# Greasy Patches Among Arginines: Designing a Nanobody for an ASCH Domain Protein

Some protein surfaces ask for one kind of chemistry. This one asks for two at once. The target is an ASCH domain-containing protein from Terriglobales, and the site pairs hydrophobic patches with a scattering of arginines. A binder has to bury greasy side chains against the first while offering polar or acidic partners to the second, often from neighboring positions on the same loop.

The binder is a nanobody, a single antibody domain that reaches its target mainly through three loops, CDR1, CDR2 and CDR3. Nobody has measured any of the binding described here: structures and outcomes alike are computed predictions.

Target sequence: MGLYNFQKRFVPDILAGRKRHTIRAERAHPDVPGNTLHLYTGLRQKGAKLLMRVCCTKVENIRISLNGVITVDDIALSNDECEQLARRDGFLGRRSFMAFWKGRLPFEGHIIHWKFEGKQ

Starting nanobody: QVQLQESGGGLVQPGGSLRLSCAASGSTFRPLYMGWYRQTPGNQRELVATISILGSTYYADSLKGRFTISRENAENTVYLQMNSLKPEDTAIYYCKYEIDYDLPADFDYWGQGTQVTVSS

Structure prediction before any mutation:
């Protein structure tokens, strides 16, 4: 039911199963664990492509403060945890991840996880 | 910038119908979701209905069967057909456009609201 549009740069990591979550602001009708997520690229453009349909496994709350402190389910992440979150989200590391968020802080939303069910 | 403008509200007798519309100006963006919320004094805004860029709909359970949401993607316009109106439907109705947060420049936008009053 829920649609998730991705920039093309994330598509290889999604198809390979290296990226298995996304960070989004709260939606009017949020997905919950067990829901089917429809992962697309190009939805706002001509030539939309369905990448896969996946099962949501977990939804966490996330806040990113003006000074770059990342809090997940009310627990501040360590530097190593921030680095790993960034890499799982499809960035080279914390620095590129935080560059993406520049101008969009403070942020509050959800980390939406899915189970990779791609073909071998 | 992008502005959302609701129309179609007003005073109607119980059992009557209204058609709300919401159109965006100043941009050619294509929101991933469009939706309607309503608010009565002293209460939080509650979701009424949403529709995705692909036409998938969701309705709040209490309103199912009386209201119909639709969208026209070419004009980024969303409609709410409200039938069999009841006094408890009296509220300010807001449209909301939800953009894809995986893009740095995208934001959610709210309309200014339109009053719907159902009274004999």

Residues are numbered sequentially along each chain, not by an antibody numbering scheme.

On the target, Leu3 and Leu43 form one greasy area, and Phe100, Trp101 and Phe107 form another. Arg24, Arg27, Arg44 and Arg104 supply positive charge, with His29 at one edge. In the starting model, the binder's Leu32, Ser52, Ile53 and Leu54 cover the leucines, Asp102 pairs with the target's Arg24, and Pro104 sits by Phe100. Each mutant below is compared with the working design, meaning the best one so far.

## Arg30Gln/Tyr33Gln

Put simply, Arg30Gln/Tyr33Gln is predicted to make this binder stick to the target much less tightly, so the starting design remains the working design. Both mutations are in CDR1. Arg30 only grazes the target's Leu43, Arg44 and Gln45. Tyr33 does more, with its side chain hydrogen-bonding to the backbone of Leu3 and lying against Arg27. The mutant's modelled complex is too uncertain to show what either glutamine does. A likely factor is the loss of tyrosine's aromatic ring beside Arg27, but the two changes can't be separated.

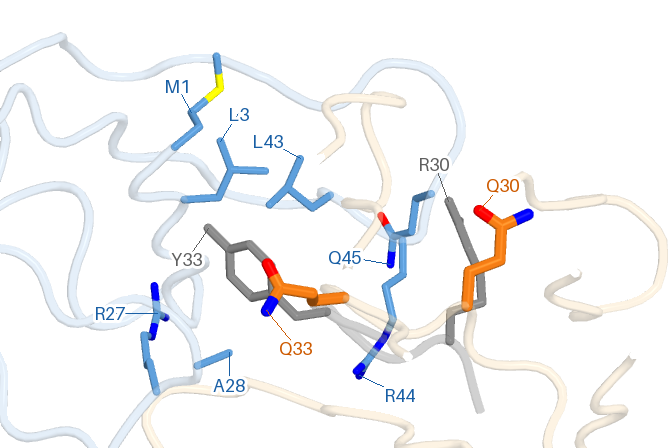
Arg30Gln/Tyr33Gln near the target's Leu3, Arg27 and Arg44, with the old side chains in gray, the new ones in orange and the target's residues in blue. Each close-up shows one of several predicted models, with close polar atoms joined by dashes; the description keeps to bonds found in a majority of the models.

## Asp100Gly/Asp102Thr

The Asp100Gly/Asp102Thr variant's predicted binding falls far short of the working design, which is kept. Both positions are in CDR3. Asp100 makes only slight contact with the target's Asn5, Arg24 and Arg44, while Asp102 forms a salt bridge with Arg24 and touches Phe6 and Phe10. No reliable pose emerges for the mutant, so its new contacts are unknown. Two negative charges disappear from an arginine-rich area, which probably hurts, though the model doesn't say how much each one matters.

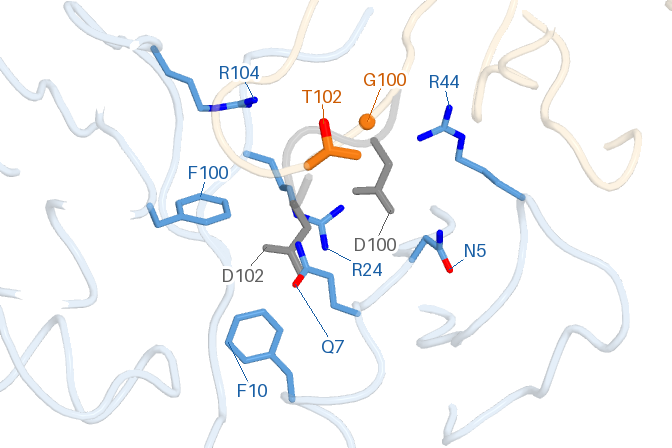
Asp100Gly/Asp102Thr laid onto the earlier design's pose, near the target's Asn5, Arg24 and Arg44.

## Tyr58Lys/Asp100Ser

Change: Tyr58Lys/Asp100Ser. Predicted effect on the binder's hold on the target: looser, by a clear margin. The working design stays put. Tyr58, in CDR2, rests against the target's His29. Asp100, in CDR3, skims Asn5, Arg24 and Arg44. The mutant's interface can't be read with confidence. Lysine gives up the aromatic ring next to His29, and serine gives up a negative charge near arginines. Either loss could plausibly contribute, and nothing here separates them.

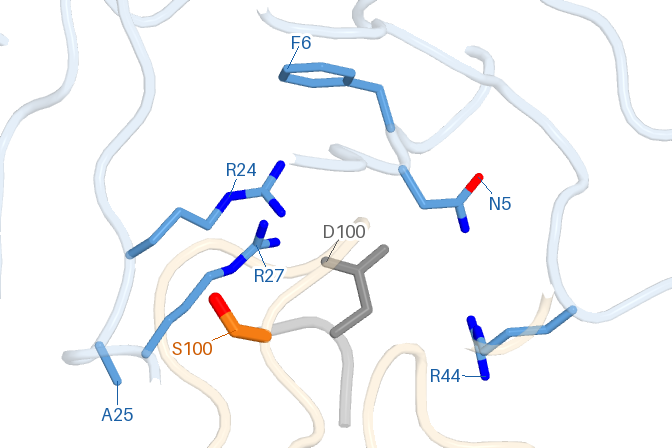
Asp100Ser near the target's Asn5, Arg24 and Arg44.

## Thr50Ser/Leu54Phe

With Thr50Ser/Leu54Phe, the binder is expected to bind far less tightly, and the working design is unchanged. Both residues belong to the CDR2 region. Thr50 has a glancing contact with the target's Ala28, whereas Leu54 is well buried against Leu3, Tyr40 and Leu43. The replacement contacts can't be resolved. Phenylalanine is as greasy as leucine but bulkier, so a poor fit in this pocket is one possible reading. The milder change at position 50 came along too and can't be ruled out.

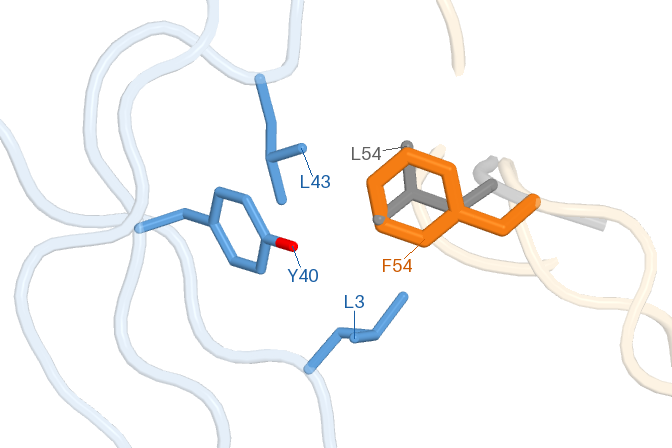
Leu54Phe near the target's Leu3, Tyr40 and Leu43.

## Leu32Glu/Asp102Tyr

Under Leu32Glu/Asp102Tyr, the predicted affinity of this binder moves clearly downward, so neither mutation is carried forward. Leu32, in CDR1, packs against the target's Leu3 and Leu43. Asp102, in CDR3, holds the salt bridge to Arg24. The mutant has no dependable modelled pose. The likely trouble is a swap of chemistries: a charge arrives where the target is greasy, and a charge leaves where the target offers an arginine. The pair can't show which matters more.

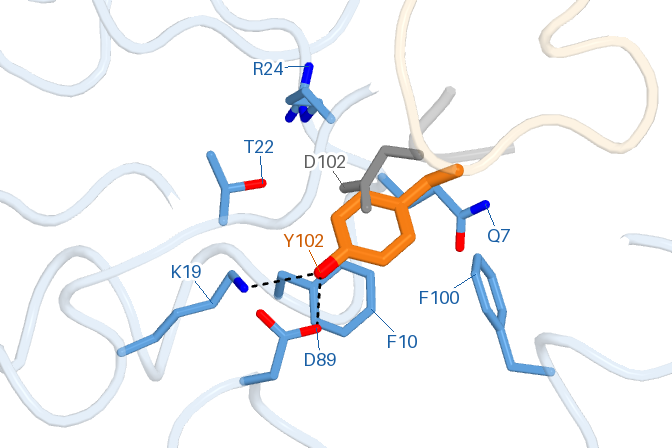
Asp102Tyr near the target's Gln7, Phe10 and Arg24.

## Ile53Trp/Pro104Glu

Ile53Trp/Pro104Glu on the target: a probable impairment, and a large one by prediction. The working design holds its place. Ile53, in CDR2, covers the target's Leu43, and Pro104, in CDR3, packs against Phe100 and Arg104. The new side chains can't be placed reliably. Glutamate could in principle attract Arg104, but it would also put a charge beside Phe100, which may cost more than it gains. Tryptophan is much larger than isoleucine, so it remains an equally open suspect.

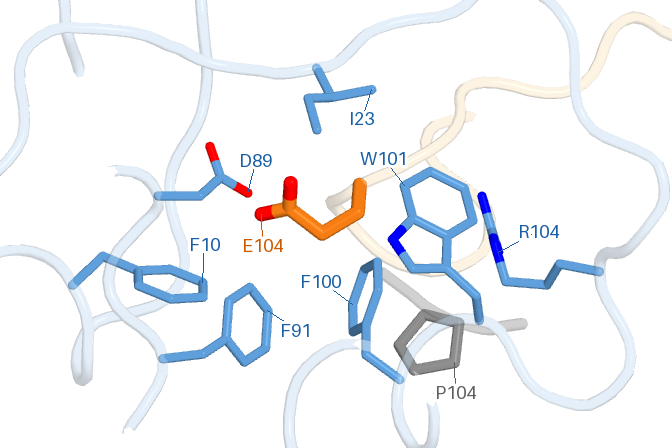
Pro104Glu laid onto the earlier design's pose, near the target's Phe100, Trp101 and Arg104.

## Leu32Tyr/Glu98Tyr

Put simply, Leu32Tyr/Glu98Tyr is modelled as making this binder stick to the target far less tightly, and the working design carries on as it was. Leu32 is the CDR1 residue that packs on the target's Leu3 and Leu43. Glu98, at the start of CDR3, just brushes Ala28. The model gives no trustworthy view of either tyrosine. At position 32, the new side chain is larger and more polar than leucine, which may suit the leucine patch poorly, but the change at 98 could be equally responsible.

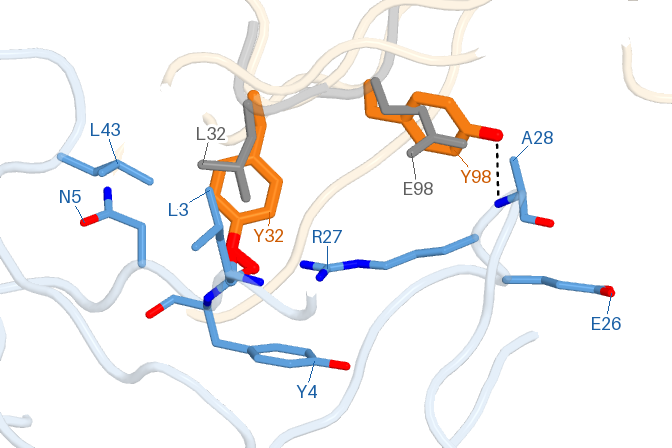
Leu32Tyr/Glu98Tyr near the target's Leu3, Ala28 and Leu43.

## Leu32Arg/Asp106Ala

The Leu32Arg/Asp106Ala variant is predicted to underperform the working design by a wide margin and is dropped. Position 32 again faces the target's Leu3 and Leu43. Asp106, late in CDR3, sits at the fringe of the interface, in slight contact with Arg104. The mutant's pose is too uncertain to interpret. Arginine brings a positive charge to a greasy patch on a target already rich in arginine, a plausible reason for the drop. Removing the acid near Arg104 may add to it.

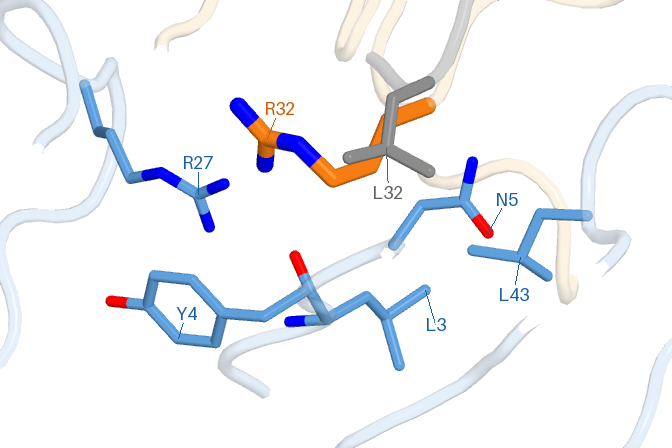
Leu32Arg near the target's Leu3, Arg27 and Leu43.

## Phe29Leu/Ser52Asp

Change: Phe29Leu/Ser52Asp. Predicted effect on the binder's hold on the target: tighter, by a clear margin. Both mutations are carried forward, and this becomes the working design. Leu29, in CDR1, touches the target's Arg44 as lightly as Phe29 did, and Asp52, in CDR2, still packs on Leu3 like the serine before it. Nearby, the binder's Leu32 shifts from Leu3 toward Asn5 and Arg44. These contacts don't really explain the gain. An added negative charge may suit this arginine-rich surface, although Asp52 forms no salt bridge in the model.

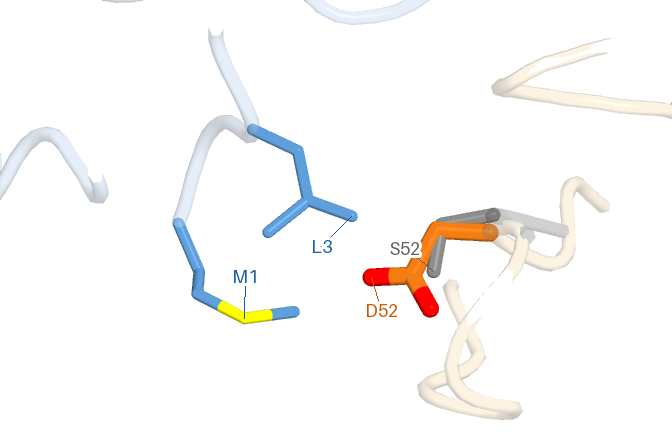
Ser52Asp near the target's Met1 and Leu3.

## Tyr33Ile/Asp52Tyr

With Tyr33Ile/Asp52Tyr, the binder is expected to bind much less tightly, so Tyr33 and Asp52 both stay. In the working design, the Tyr33 side chain hydrogen-bonds to the backbone of the target's Leu3 and to Arg27. Isoleucine keeps only packing against Arg27. Tyr52 still covers Leu3, and the binder's Tyr58 gains a hydrogen bond to the backbone of Met1, but Leu32 lets go of Asn5 and Arg44. Isoleucine's side chain can't hydrogen-bond, which probably contributes. The loss of the acid at 52 is tangled up with it.

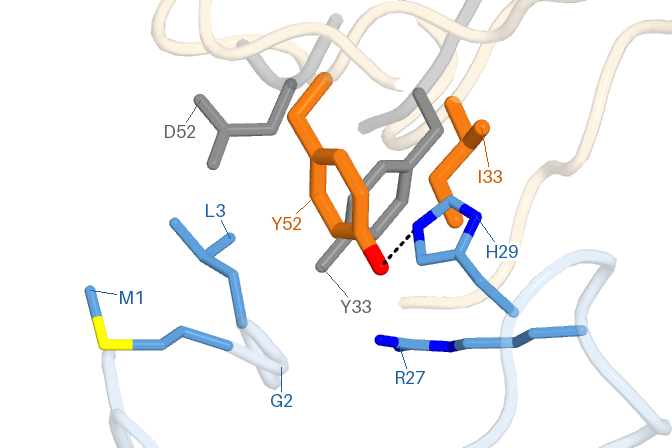
Tyr33Ile/Asp52Tyr near the target's Met1, Leu3 and Arg27.

## Leu32Ser/Tyr101Glu

Under Leu32Ser/Tyr101Glu, the affinity of this binder is predicted to move sharply downward, and the working design stands. Leu32 packs on the target's Asn5, Leu43 and Arg44, and the small, polar serine merely grazes Arg44. In CDR3, Glu101 looks good on paper: it gains a hydrogen bond to Asn5 and a salt bridge with Arg44, and keeps the backbone hydrogen bond to Arg24. Yet the binder's Asp102 loses its salt bridge with Arg24. The new polar contacts apparently don't make up for what goes missing, including leucine's greasy cover.

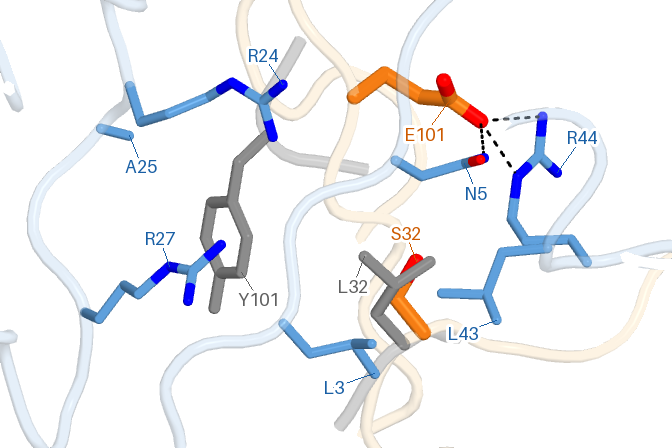
Leu32Ser/Tyr101Glu near the target's Asn5, Leu43 and Arg44.

## Tyr58Lys/Pro104Asp

Tyr58Lys/Pro104Asp on the target: a probable impairment, plain in size. The working design is retained. Lys58 still packs on the target's His29, so that contact survives in the model without the aromatic ring. Pro104 covers Phe100, Trp101 and Phe107 in the working design, while Asp104 keeps only Phe107. Farther away, the binder's Arg30 and Leu32 lose contact with Arg44. A charged side chain is a poor match for an aromatic cluster, which fits the shrunken contact at 104, though Tyr58Lys may share the blame.

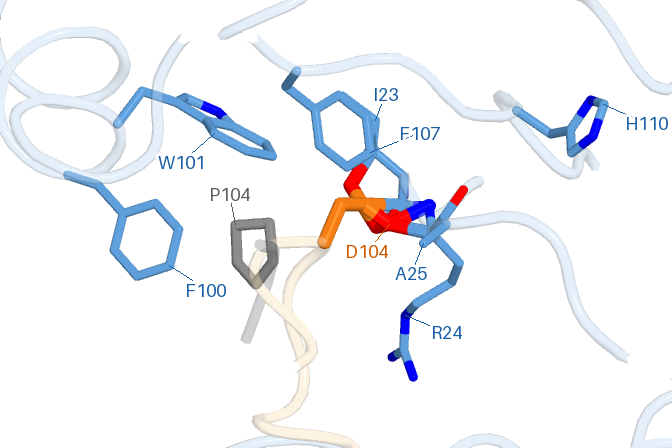
Pro104Asp near the target's Phe100, Trp101 and Phe107.

## Asp52Val/Pro104Gln

Put simply, Asp52Val/Pro104Gln is predicted to make this binder stick to the target far less tightly. Neither mutation is kept. Position 52 lies over the target's Leu3, and position 104 covers Phe100, Trp101 and Phe107. No clear picture of the mutant's contacts is available. Valine should be comfortable beside a leucine, so packing alone doesn't account for the result. Losing the acid at 52 and placing a polar amide among aromatics at 104 are both reasonable suspects.

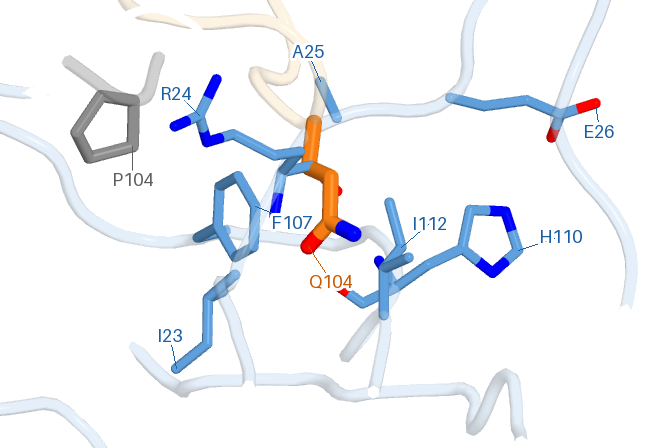
Pro104Gln laid onto the earlier design's pose, near the target's Arg24, Glu26 and Phe107.

## Tyr58Leu/Asp108Glu

The predicted binding of the Tyr58Leu/Asp108Glu variant is clearly weaker than that of the working design, which remains in place. Leu58 still packs on the target's His29. Asp108, near the end of CDR3, only skims Glu26, and glutamate has no steady contact there. Other parts of CDR3 change too: Tyr101 loses its backbone hydrogen bond to Arg24, and Leu103 loses Phe100. Leucine is greasy but not aromatic, which may make it a weaker partner for His29. The model can't tie the wider changes to either mutation.

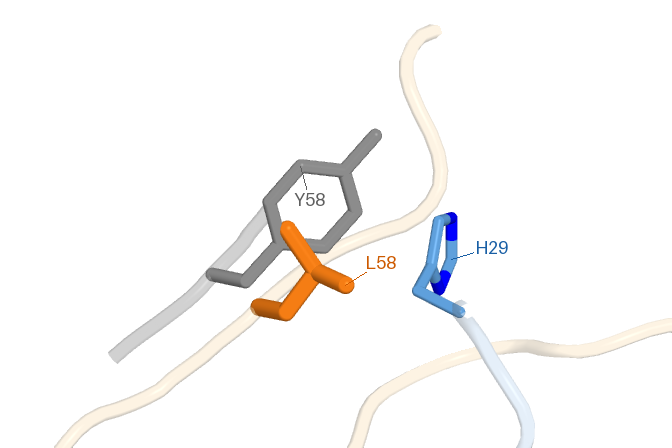
Tyr58Leu near the target's His29.

## Asp52Ala/Pro104Asn

Change: Asp52Ala/Pro104Asn. Predicted effect on the binder's hold on the target: much looser. The working design goes on unchanged. Alanine removes both the charge and most of the side chain that packs on the target's Leu3. Asparagine puts a polar group where proline meets Phe100, Trp101 and Phe107. The modelled pose is not dependable, so the new contacts stay unknown. Polarity beside that aromatic cluster is a likely problem, but the loss at 52 can't be excluded.

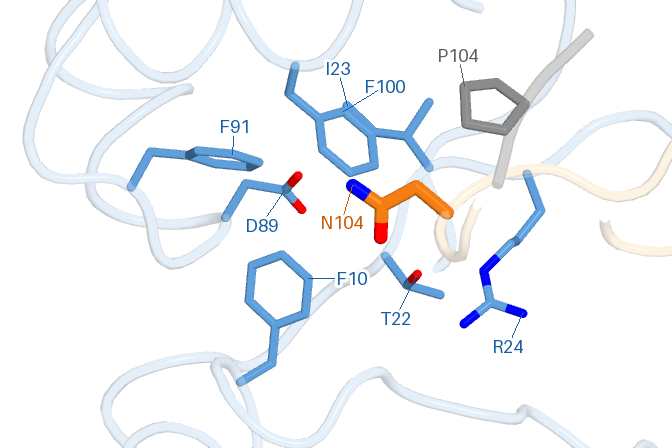
Pro104Asn laid onto the earlier design's pose, near the target's Ile23, Arg24 and Phe100.

## Tyr58Asp/Asp102Thr

With Tyr58Asp/Asp102Thr, the binder is expected to bind far less tightly, and both original residues remain. Asp58 actually gains a hydrogen bond to the target's His29 while still packing on it. At 102, the losses are heavier. Aspartate has a salt bridge with Arg24, a hydrogen bond to the backbone of Gln7, and packing on Phe6 and Phe10, whereas threonine only grazes Asn5 and Arg24. The missing charge opposite Arg24 is a sensible explanation, though Tyr58Asp came with it.

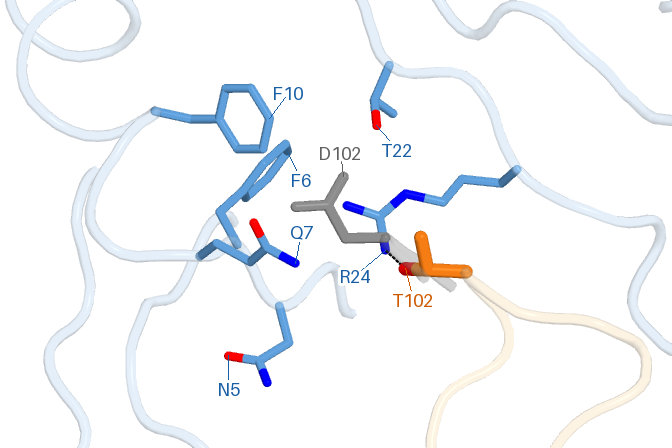
Asp102Thr near the target's Phe6, Gln7 and Arg24.

## Ile53Thr/Pro104Arg

Under Ile53Thr/Pro104Arg, the predicted affinity of this binder moves steeply downward, leaving the working design as it was. Ile53 packs on the target's Leu43, and threonine is a smaller, more polar substitute. Pro104 covers the aromatic cluster, and arginine brings a positive charge there, close to the target's own Arg104. The new interface can't be modelled with confidence. Like charges near each other, on top of lost greasy contact, could explain the drop, but the share due to position 53 is unknown.

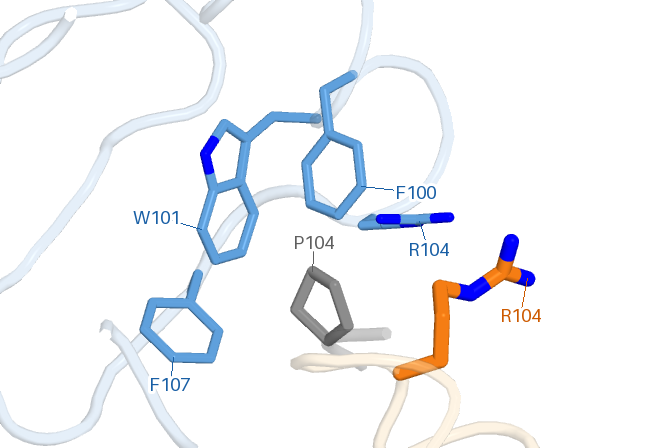
Pro104Arg near the target's Phe100, Trp101 and Arg104.

## Ile53Val/Tyr58Asp

Ile53Val/Tyr58Asp on the target: a probable impairment, again predicted to be large. The working design keeps Ile53 and Tyr58. Valine is only slightly smaller than isoleucine and just as greasy, so it looks like a gentle change against the target's Leu43. Aspartate at 58 is more drastic, replacing a large aromatic side chain beside His29 with a short, charged one. That makes it the more natural suspect, but with no reliable pose and no single mutant, this is only an inference.

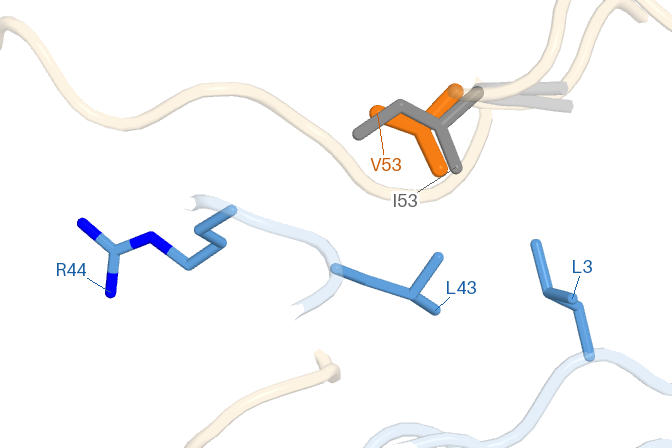
Ile53Val near the target's Leu3, Leu43 and Arg44.

## Tyr58Trp/Asp100Gln

Put simply, Tyr58Trp/Asp100Gln is predicted to make this binder stick to the target more tightly, by a clear margin, and it becomes the working design. Trp58 keeps the packing on the target's His29 and adds a hydrogen bond to it. Asp100 gives up a salt bridge with Arg44 and a hydrogen bond to Asn5. In return, Gln100 hydrogen-bonds to Arg27 and to the backbone of Glu26, and packs on Arg27. Leu32 also returns to Leu3. A larger aromatic at 58 and a longer polar side chain at 100 both plausibly help, but their shares can't be separated.

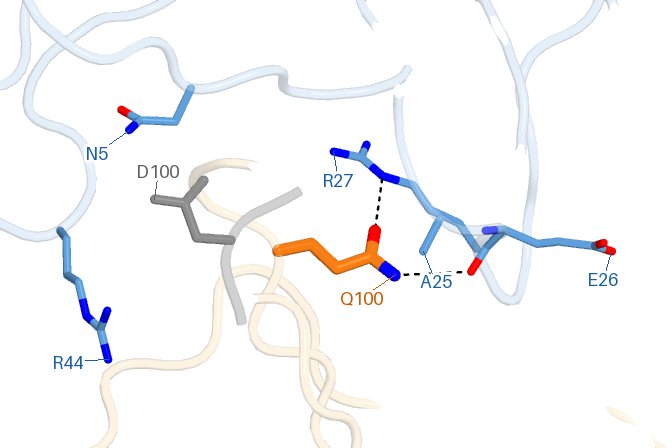
Asp100Gln near the target's Glu26, Arg27 and Arg44.

## The best design

The last working design is the overall best. It differs from the start by Phe29Leu, Ser52Asp, Tyr58Trp and Asp100Gln, and is predicted to bind far more tightly. Its modelled interface earns moderate confidence.

Final nanobody: QVQLQESGGGLVQPGGSLRLSCAASGSTLRPLYMGWYRQTPGNQRELVATIDILGSTWYADSLKGRFTISRENAENTVYLQMNSLKPEDTAIYYCKYEIQYDLPADFDYWGQGTQVTVSS

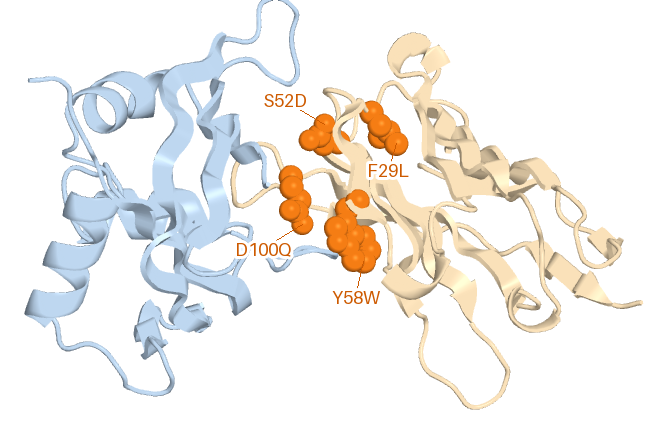
The whole final complex, with the target in pale blue, the binder in pale orange and the side chains that differ from the start as orange spheres.

## What this target wants from a binder

Every mutant here changes two residues at once, so these lessons are patterns in predictions, not proven effects of single mutations.

The predictions favor greasy side chains over the target's Leu3 and Leu43. Leucine at binder positions 32 and 54 and isoleucine at 53 fill that role, and every mutant that replaces one of them is predicted to bind less tightly. At 32, glutamate, arginine, serine and tyrosine all appear in weaker mutants. Extra bulk is no safe upgrade either, as the mutants with Phe54 and Trp53 suggest.

Proline at 104 suits the aromatic cluster of Phe100, Trp101 and Phe107. Acids, amides and arginine there all come with predicted losses, so polar and charged side chains are best avoided.

Beside His29, a large aromatic at 58 looks best. Tryptophan appears in a better mutant, while lysine, leucine and aspartate appear only in weaker ones. Tyrosine at 33 combines a ring with hydrogen bonding near Leu3 and Arg27, and neither glutamine nor isoleucine looks like a good stand-in.

Polar partners need more careful placement. Aspartate at 52 is favored, though its contacts don't show why. Aspartate at 102 also seems worth keeping, since threonine and tyrosine accompany losses, even though the final model no longer shows its salt bridge with Arg24. At 100, glutamine's reach to Arg27 and Glu26 appears to make up for a lost salt bridge, while glycine and serine fare poorly in their pairs. On this surface, the predictions reward a charge or hydrogen bond that fits its surroundings, not simply one more polar contact.